# Reading a minibinder's interface with ribosome hibernation promoting factor

Our target is bacterial ribosome hibernation promoting factor: MKLRIQSINFDATEKLEQHISKKASKLEKFFDEIMNVEVYLKVVKPETAANKQAEIKVSIPNVEFFASKTCDTFEEAADLSLEAIDKQIRKHKEKQAKK

We start from this 85-residue minibinder: GDEFDGPIDIIRIKAHHDAPKGILRRRVILERRGFTREYIIDLDKKTLEARVFLRGEEAWEKLPKTPKEIIEEAIEDAREQVRAQ

Folding the sequences together gives this model.
Amino acid sequence: MKLRIQSINFDATEKLEQHISKKASKLEKFFDEIMNVEVYLKVVKPETAANKQAEIKVSIPNVEFFASKTCDTFEEAADLSLEAIDKQIRKHKEKQAKK
Amino acid sequence: GDEFDGPIDIIRIKAHHDAPKGILRRRVILERRGFTREYIIDLDKKTLEARVFLRGEEAWEKLPKTPKEIIEEAIEDAREQVRAQ
Repeated sequence: MKLRIQSINFDATEKLEQHISKKASKLEKFFDEIMNVEVYLKVVKPETAANKQAEIKVSIPNVEFFASKTCDTFEEAADLSLEAIDKQIRKHKEKQAKK
Repeated sequence: GDEFDGPIDIIRIKAHHDAPKGILRRRVILERRGFTREYIIDLDKKTLEARVFLRGEEAWEKLPKTPKEIIEEAIEDAREQVRAQ
């Protein structure tokens, strides 16, 4: 698995990057066909509350999954985005198993 | 061979606030097998020409294959950001 973390308009702390790395690794342990996890972190709408956006794209062979959440913290946004991707992968695998 | 000529475990791309005027600067940090290497990308906002540094020295001509592919992608992302402004 390859992990890409990009902070677009702020300097992400190592603690934030480690949080994301741990969560991405946990997802890969459940779905070993994950090839890439791309995480894009951005502060949106400056001067507003809950403006920490995490966009995550996860690639398996021939399929990509995407989620985007905007929350009070990047950790929460990343957690919710990965949770949404987990559900998408599970649904995809259910469809393949029914064939 | 180079320690980073092979699959990269983690790619971290971060904004850099101390950029010279007219320059978009990015830090690209690569992690592989416990080793870490940091490249600096300077993109001229007017010309969209990029320069790449390792430990303060020009590095483009010496980039190993895998880091070069990653840096090329990061340069194009930065160009798209400048074009959108």

The site covers the target's first strand, the loop after it and part of the following helix. The binder's first strand pairs with the target's backbone at Leu3, Ile5 and Ser7. Around this pairing, the binder's Arg12, Lys14 and Arg27 face the target's acidic Asp11 and Glu17, while its Glu73 and Asp77 meet the target's Arg4.

Every structure and outcome here is computed, and none is measured. We compare each variant with the best design so far, which we call the template.

## 1. Lys14Ala

We begin with the binder's Lys14, on the first strand. It forms salt bridges with the target's Asp11 and Glu17 and hydrogen-bonds to the backbone of Ala12. With alanine here, predicted binding is far weaker, so we keep the starting design. The variant finds no reliable pose, perhaps because a methyl group offers this acidic patch neither charge nor a hydrogen bond.

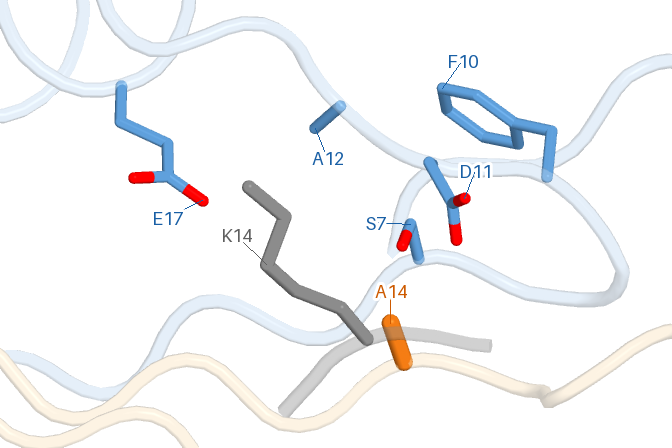
Lys14Ala near the target's Asp11, Ala12 and Glu17, with the old side chain gray, the new one orange and target residues blue. Each close-up shows one of several predicted models, with close polar atoms joined by dashes; the discussion ignores those that don't recur across predictions.

## 2. Gln81Leu

Gln81, on the binder's helix, has no lasting contact with the target. Leucine is predicted to boost binding greatly, and this variant becomes the template. The new side chain rests against the target's Ile8, and the binder's Arg26 gains a hydrogen bond to the backbone of the target's Ser7. Covering one oily side chain with another probably explains much of the gain.

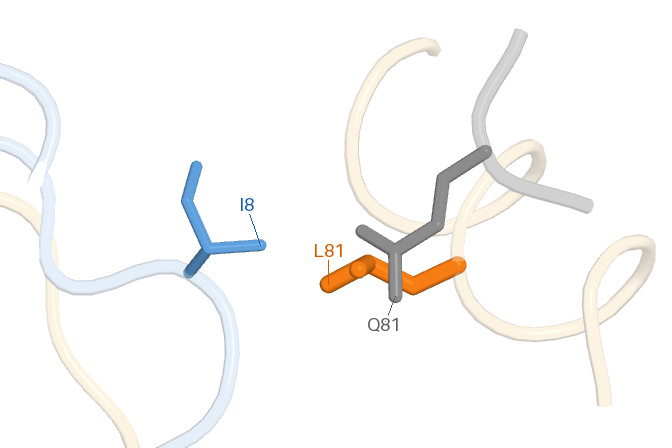
Gln81Leu beside the target's Ile8.

## 3. Lys68Arg and Asp77Glu

Both swaps lie on the binder's helix, where Lys68 makes no steady target contact and Asp77 pairs with the target's Arg4. The modelled interaction gets stronger, and we carry both forward.

Arg68 stays out of the interface. Glu77 keeps the salt bridge and adds a hydrogen bond to the target's Gln6, which the binder's Arg26 now also reaches. Glutamate's extra carbon is a plausible cause, though the paired swaps prevent us from assigning credit.

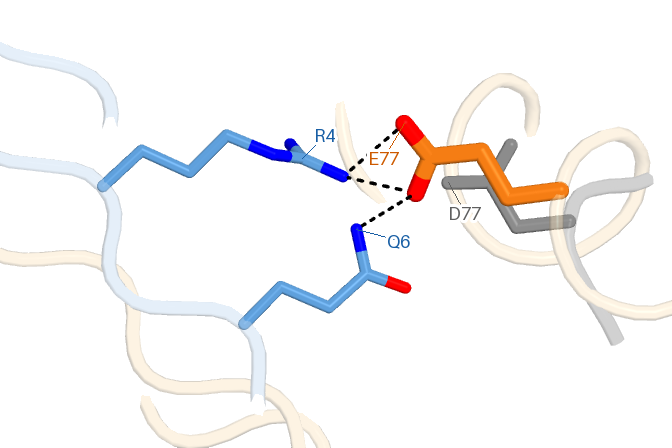
Asp77Glu with the target's Arg4 and Gln6.

## 4. Glu77Ala

Now we take that same Glu77, bonded to the target's Arg4 and Gln6, and shorten it to alanine. This is expected to hurt badly, and the glutamate stays. Ala77 holds neither partner, and the binder's Arg26 also lets go of Gln6. The acid seems to support a small polar network.

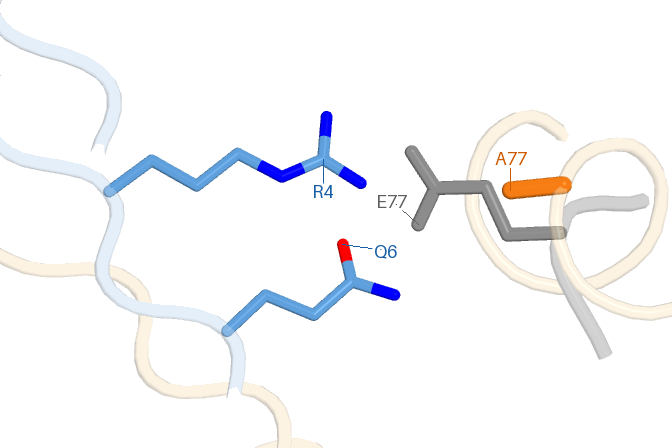
Glu77Ala near the target's Arg4 and Gln6.

## 5. Ile8Tyr and Lys14Ser

The binder's Ile8, in a loop, only grazes the target's Lys2, while its Lys14 engages the target's Ala12 and Glu17. Together these swaps are predicted to diminish binding sharply, and neither is kept. No dependable pose emerges. Serine, like alanine, is short and uncharged, so losing the lysine could be enough, but we cannot separate out the tyrosine's effect.

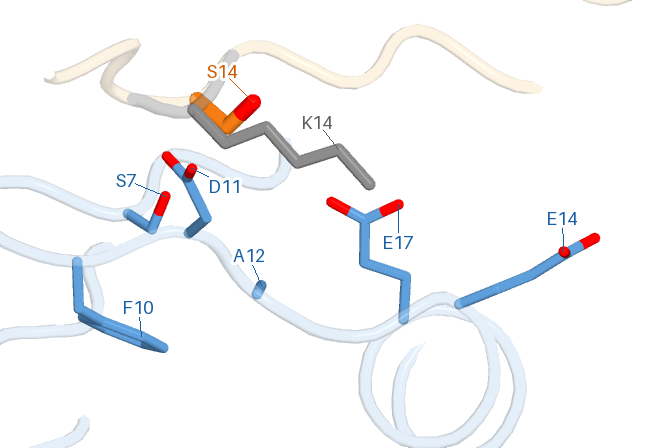
Lys14Ser among the target's Asp11, Ala12, Glu14 and Glu17.

## 6. Ile8Gln and Arg26Lys

Here the binder's Ile8, still brushing the target's Lys2, changes along with Arg26 on the second strand. That arginine hydrogen-bonds to the target's Gln6 and to the backbone of its Ser7 and Ile8. Predicted binding is much weaker, so the template stands.

The new glutamine still skims Lys2, and Lys26 retains only the bond to the target's Ile8. Lysine preserves the charge but may fail to replace arginine's broad fan of hydrogen-bond donors. The glutamine could also contribute.

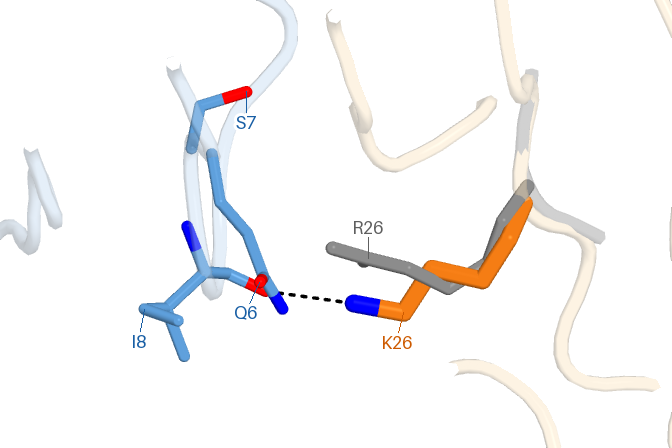
Arg26Lys beside the target's Gln6, Ser7 and Ile8.

## 7. Asp9Phe

Asp9, on the binder's first strand, pairs through its backbone with the target's Leu3. With phenylalanine, the modelled interaction gets weaker, and we leave the swap behind. The backbone bond survives and the ring gains no steady partner, so the contacts do not explain the decline.

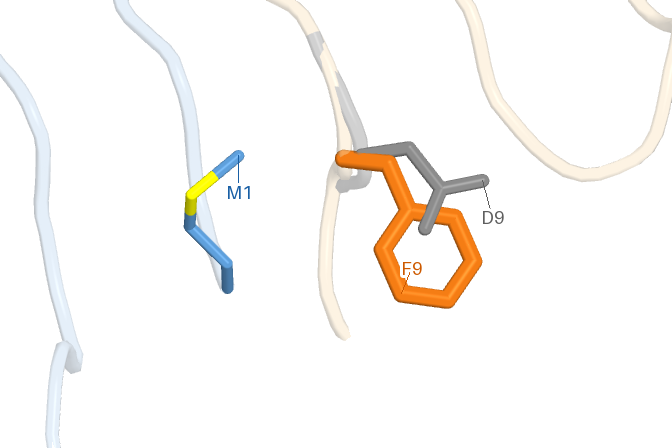
Asp9Phe near the target's Met1.

## 8. Ile11Val and Arg26Glu

The binder's Ile11 pairs with the target's Leu3 and Ile5 and leans on Arg4. Its Arg26 bonds to the target's stretch from Gln6 to Ile8. We see a large drop in predicted binding and keep neither swap.

Val11 touches the target's Lys2 and loses the pairing with Ile5. New salt bridges join the binder's Glu26 to the target's Arg4, and its Glu73 to the target's Lys2, but the binder's Asp9, Ala15 and Glu77 all lose contacts. This looks like a shifted pose that the new bridges cannot pay for, and either swap might cause it.

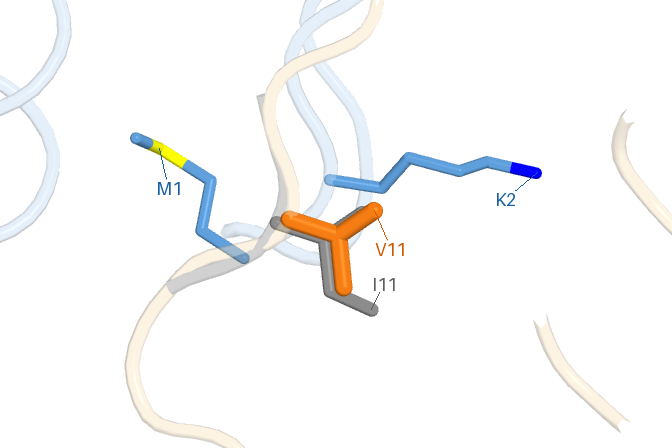
Ile11Val near the target's Met1 and Lys2, with the old binder laid onto the new pose.

## 9. His16Leu

His16 sits in the loop after the binder's first strand, with no persistent target contact. Leucine is expected to help, and it joins the template. It only brushes the target's Asp11. Meanwhile, the binder's Ile13 gains a backbone hydrogen bond to the target's Ser7, and its Arg26 loses its bond to that residue. The loop may be settling differently, but these contacts offer no clear explanation.

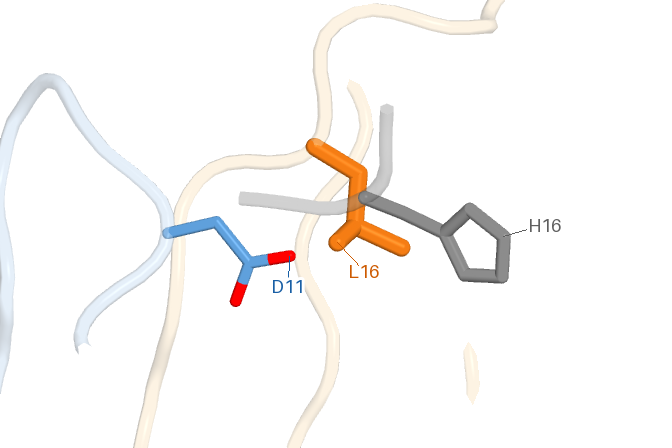
His16Leu beside the target's Asp11.

## 10. Arg12Pro and Glu73Lys

Each original residue makes a salt bridge: the binder's strand residue Arg12 with the target's Glu17, and its helix residue Glu73 with the target's Arg4. The modelled interaction gets far weaker, and we discard the pair. The variant has no trustworthy pose. Proline removes a charge and suits strands poorly, while lysine would face another positive charge, so either could be responsible.

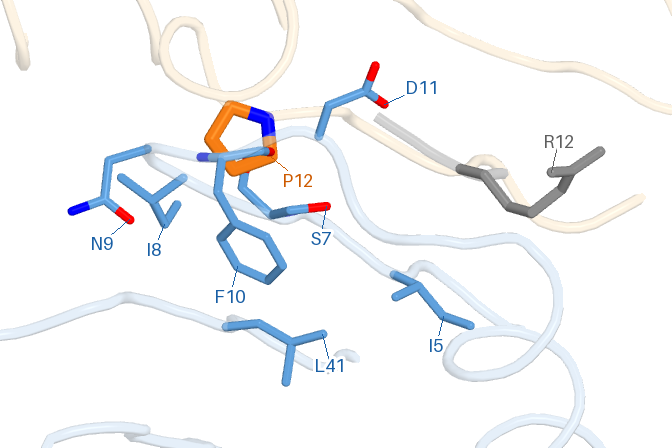
Arg12Pro near the target's Ile5 and Ser7 through Asp11, with the variant laid onto the earlier design's pose.

## 11. Arg27Glu

On the binder's second strand, Arg27 forms a salt bridge with the target's Asp11. Reversing its charge is predicted to diminish binding greatly, so arginine remains. Glu27 finds no steady partner. The binder's Lys14 now bridges to Asp11, but apparently cannot make up for the missing arginine and a second acid nearby.

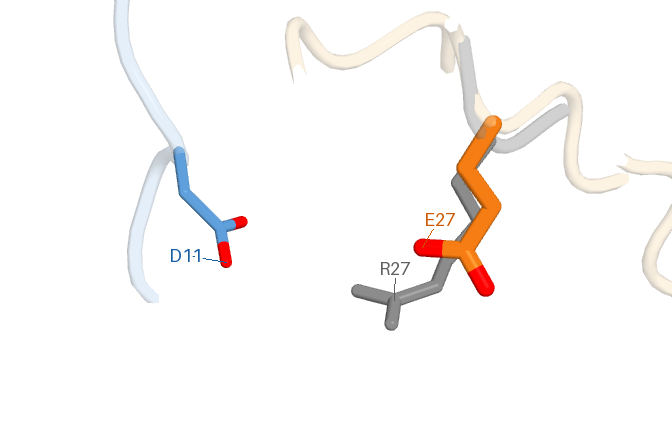
Arg27Glu near the target's Asp11.

## 12. Arg12Asn

We return to the binder's Arg12, which lies against the target's Glu17 and pairs with its charge. With asparagine, predicted binding is far weaker, and the template is unchanged. No convincing pose is found. This single swap suggests that being polar is insufficient here, and that reach and positive charge matter.

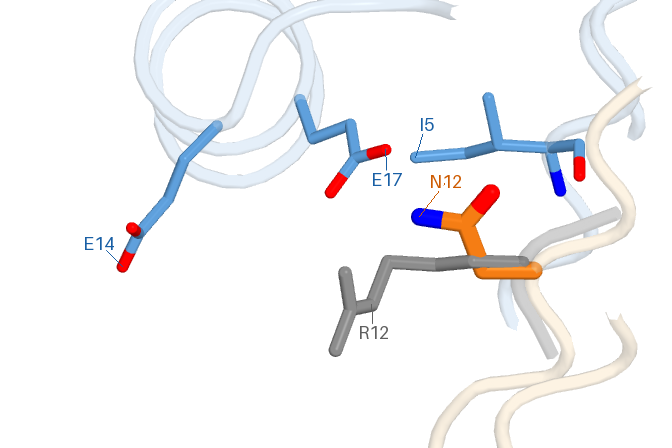
Arg12Asn near the target's Ile5, Glu14 and Glu17.

## 13. Lys14Trp

In the current template, the binder's Lys14 touches the target's Asp11, bonds to the backbone of Ala12 and bridges to Glu17. Tryptophan is expected to hurt severely, and we do not keep it. Again the pose is unresolved. Small and bulky replacements have now fared alike, which points to the lysine's charged tip as the feature they lack.

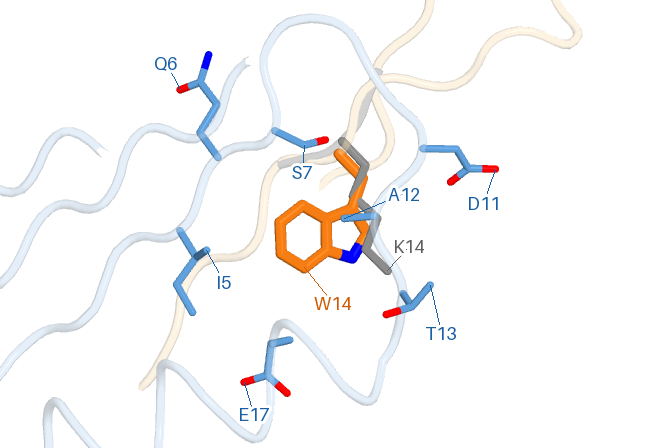
Lys14Trp among the target's Asp11, Ala12, Thr13 and Glu17.

## 14. Arg26Ala

The binder's Arg26 now hydrogen-bonds to the backbone of the target's Ile8. Cutting it back to alanine makes the modelled interaction much weaker, so we retain the arginine.

Ala26 has no lasting target contact. The binder's Ala15 and Leu16 pick up contacts around the target's Asn9 and Phe10, while its Ile13, Lys14 and Ala15 lose others. Arginine may therefore help seat the neighbouring strand against the target's loop.

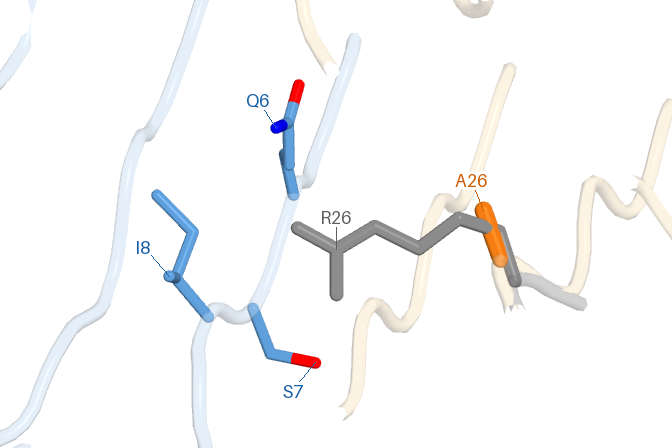
Arg26Ala beside the target's Gln6, Ser7 and Ile8.

## 15. Arg27Tyr

What if tyrosine replaces the binder's Arg27, the salt-bridge partner of the target's Asp11? Predicted binding falls steeply, and the template holds. Tyr27 makes no steady contact, the binder's Lys14 comes away from Asp11, and its Ala15 loses backbone pairing with the target's Phe10. Since a neutral residue also does poorly, repulsion is unlikely to be the whole story for glutamate. The salt bridge itself seems to matter.

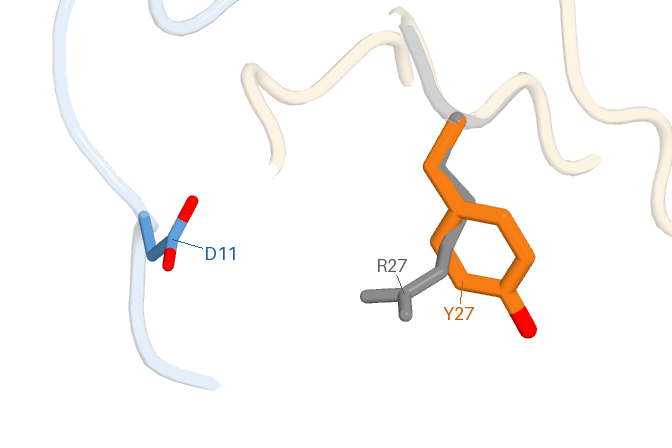
Arg27Tyr near the target's Asp11.

## 16. Glu77Val

Back on the binder's helix, Glu77 links the target's Arg4 and Gln6. Valine is predicted to diminish binding by a wide margin and is set aside. It makes only glancing contact with those residues. As with alanine, the likely problem is that a hydrocarbon side chain cannot replace a carboxylate's polar bonds.

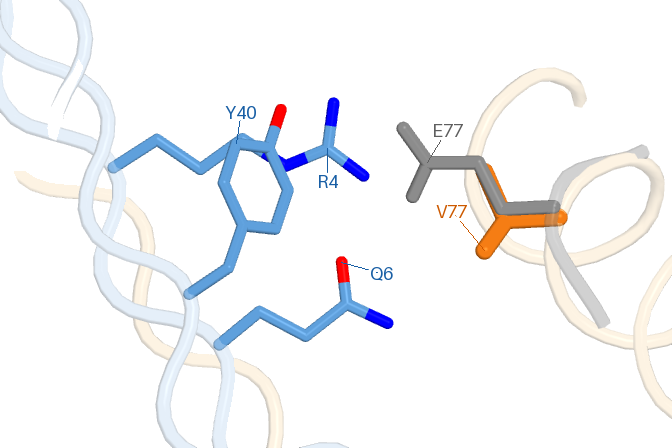
Glu77Val near the target's Arg4, Gln6 and Tyr40.

## 17. Ala15Phe

Ala15, at the end of the binder's first strand, makes backbone bonds with the target's Ser7 and Phe10 and nestles against Asn9 and Phe10. With phenylalanine, predicted binding is far weaker, so alanine stays.

The new residue still touches Asn9 and Phe10, but the backbone bonds disappear. The binder's Ile13 also loses a bond to the target's Ser7, and its Lys14 and Arg27 lose hold of the target's Asp11. The ring probably props the chains apart.

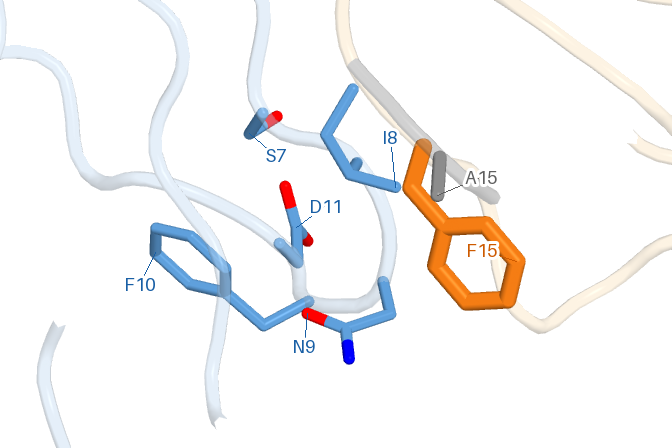
Ala15Phe beside the target's Ser7 through Asp11.

## What the target asks of a binder

The best design comes from variant 9 and carries His16Leu, Lys68Arg, Asp77Glu and Gln81Leu. Its predicted binding is far stronger than the start's, with a well-defined modelled interface.

Here is its sequence: GDEFDGPIDIIRIKALHDAPKGILRRRVILERRGFTREYIIDLDKKTLEARVFLRGEEAWEKLPKTPREIIEEAIEEARELVRAQ

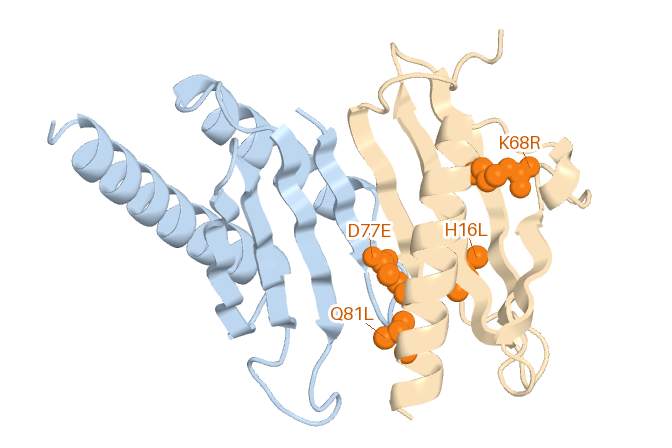
The final complex, with the target pale blue, the binder pale orange and side chains that differ from the start as orange spheres.

The predictions favor a binder strand, positions 9 through 15, that lies close along the target's first strand and loop, with a small residue at 15. They favor long, positive side chains on the binder: Arg12 and Lys14 for the target's Glu17, and Arg27 for its Asp11. The binder's Arg26 supplies hydrogen bonding to the backbone of the target's Ile8.

On the binder's helix, they favor Glu77 facing the target's Arg4 and Gln6, and hydrophobic Leu81 against the target's Ile8. The binder's Glu73 also pairs with Arg4, though it is never changed alone. Leucine is preferred to histidine at binder position 16, for less certain reasons.

What the predictions disfavor is removing or reversing the charges at binder positions 12, 14, 26, 27 and 77, or placing phenylalanine at 9 or 15. The clearest place for added hydrophobic character is where the target offers a hydrophobic partner.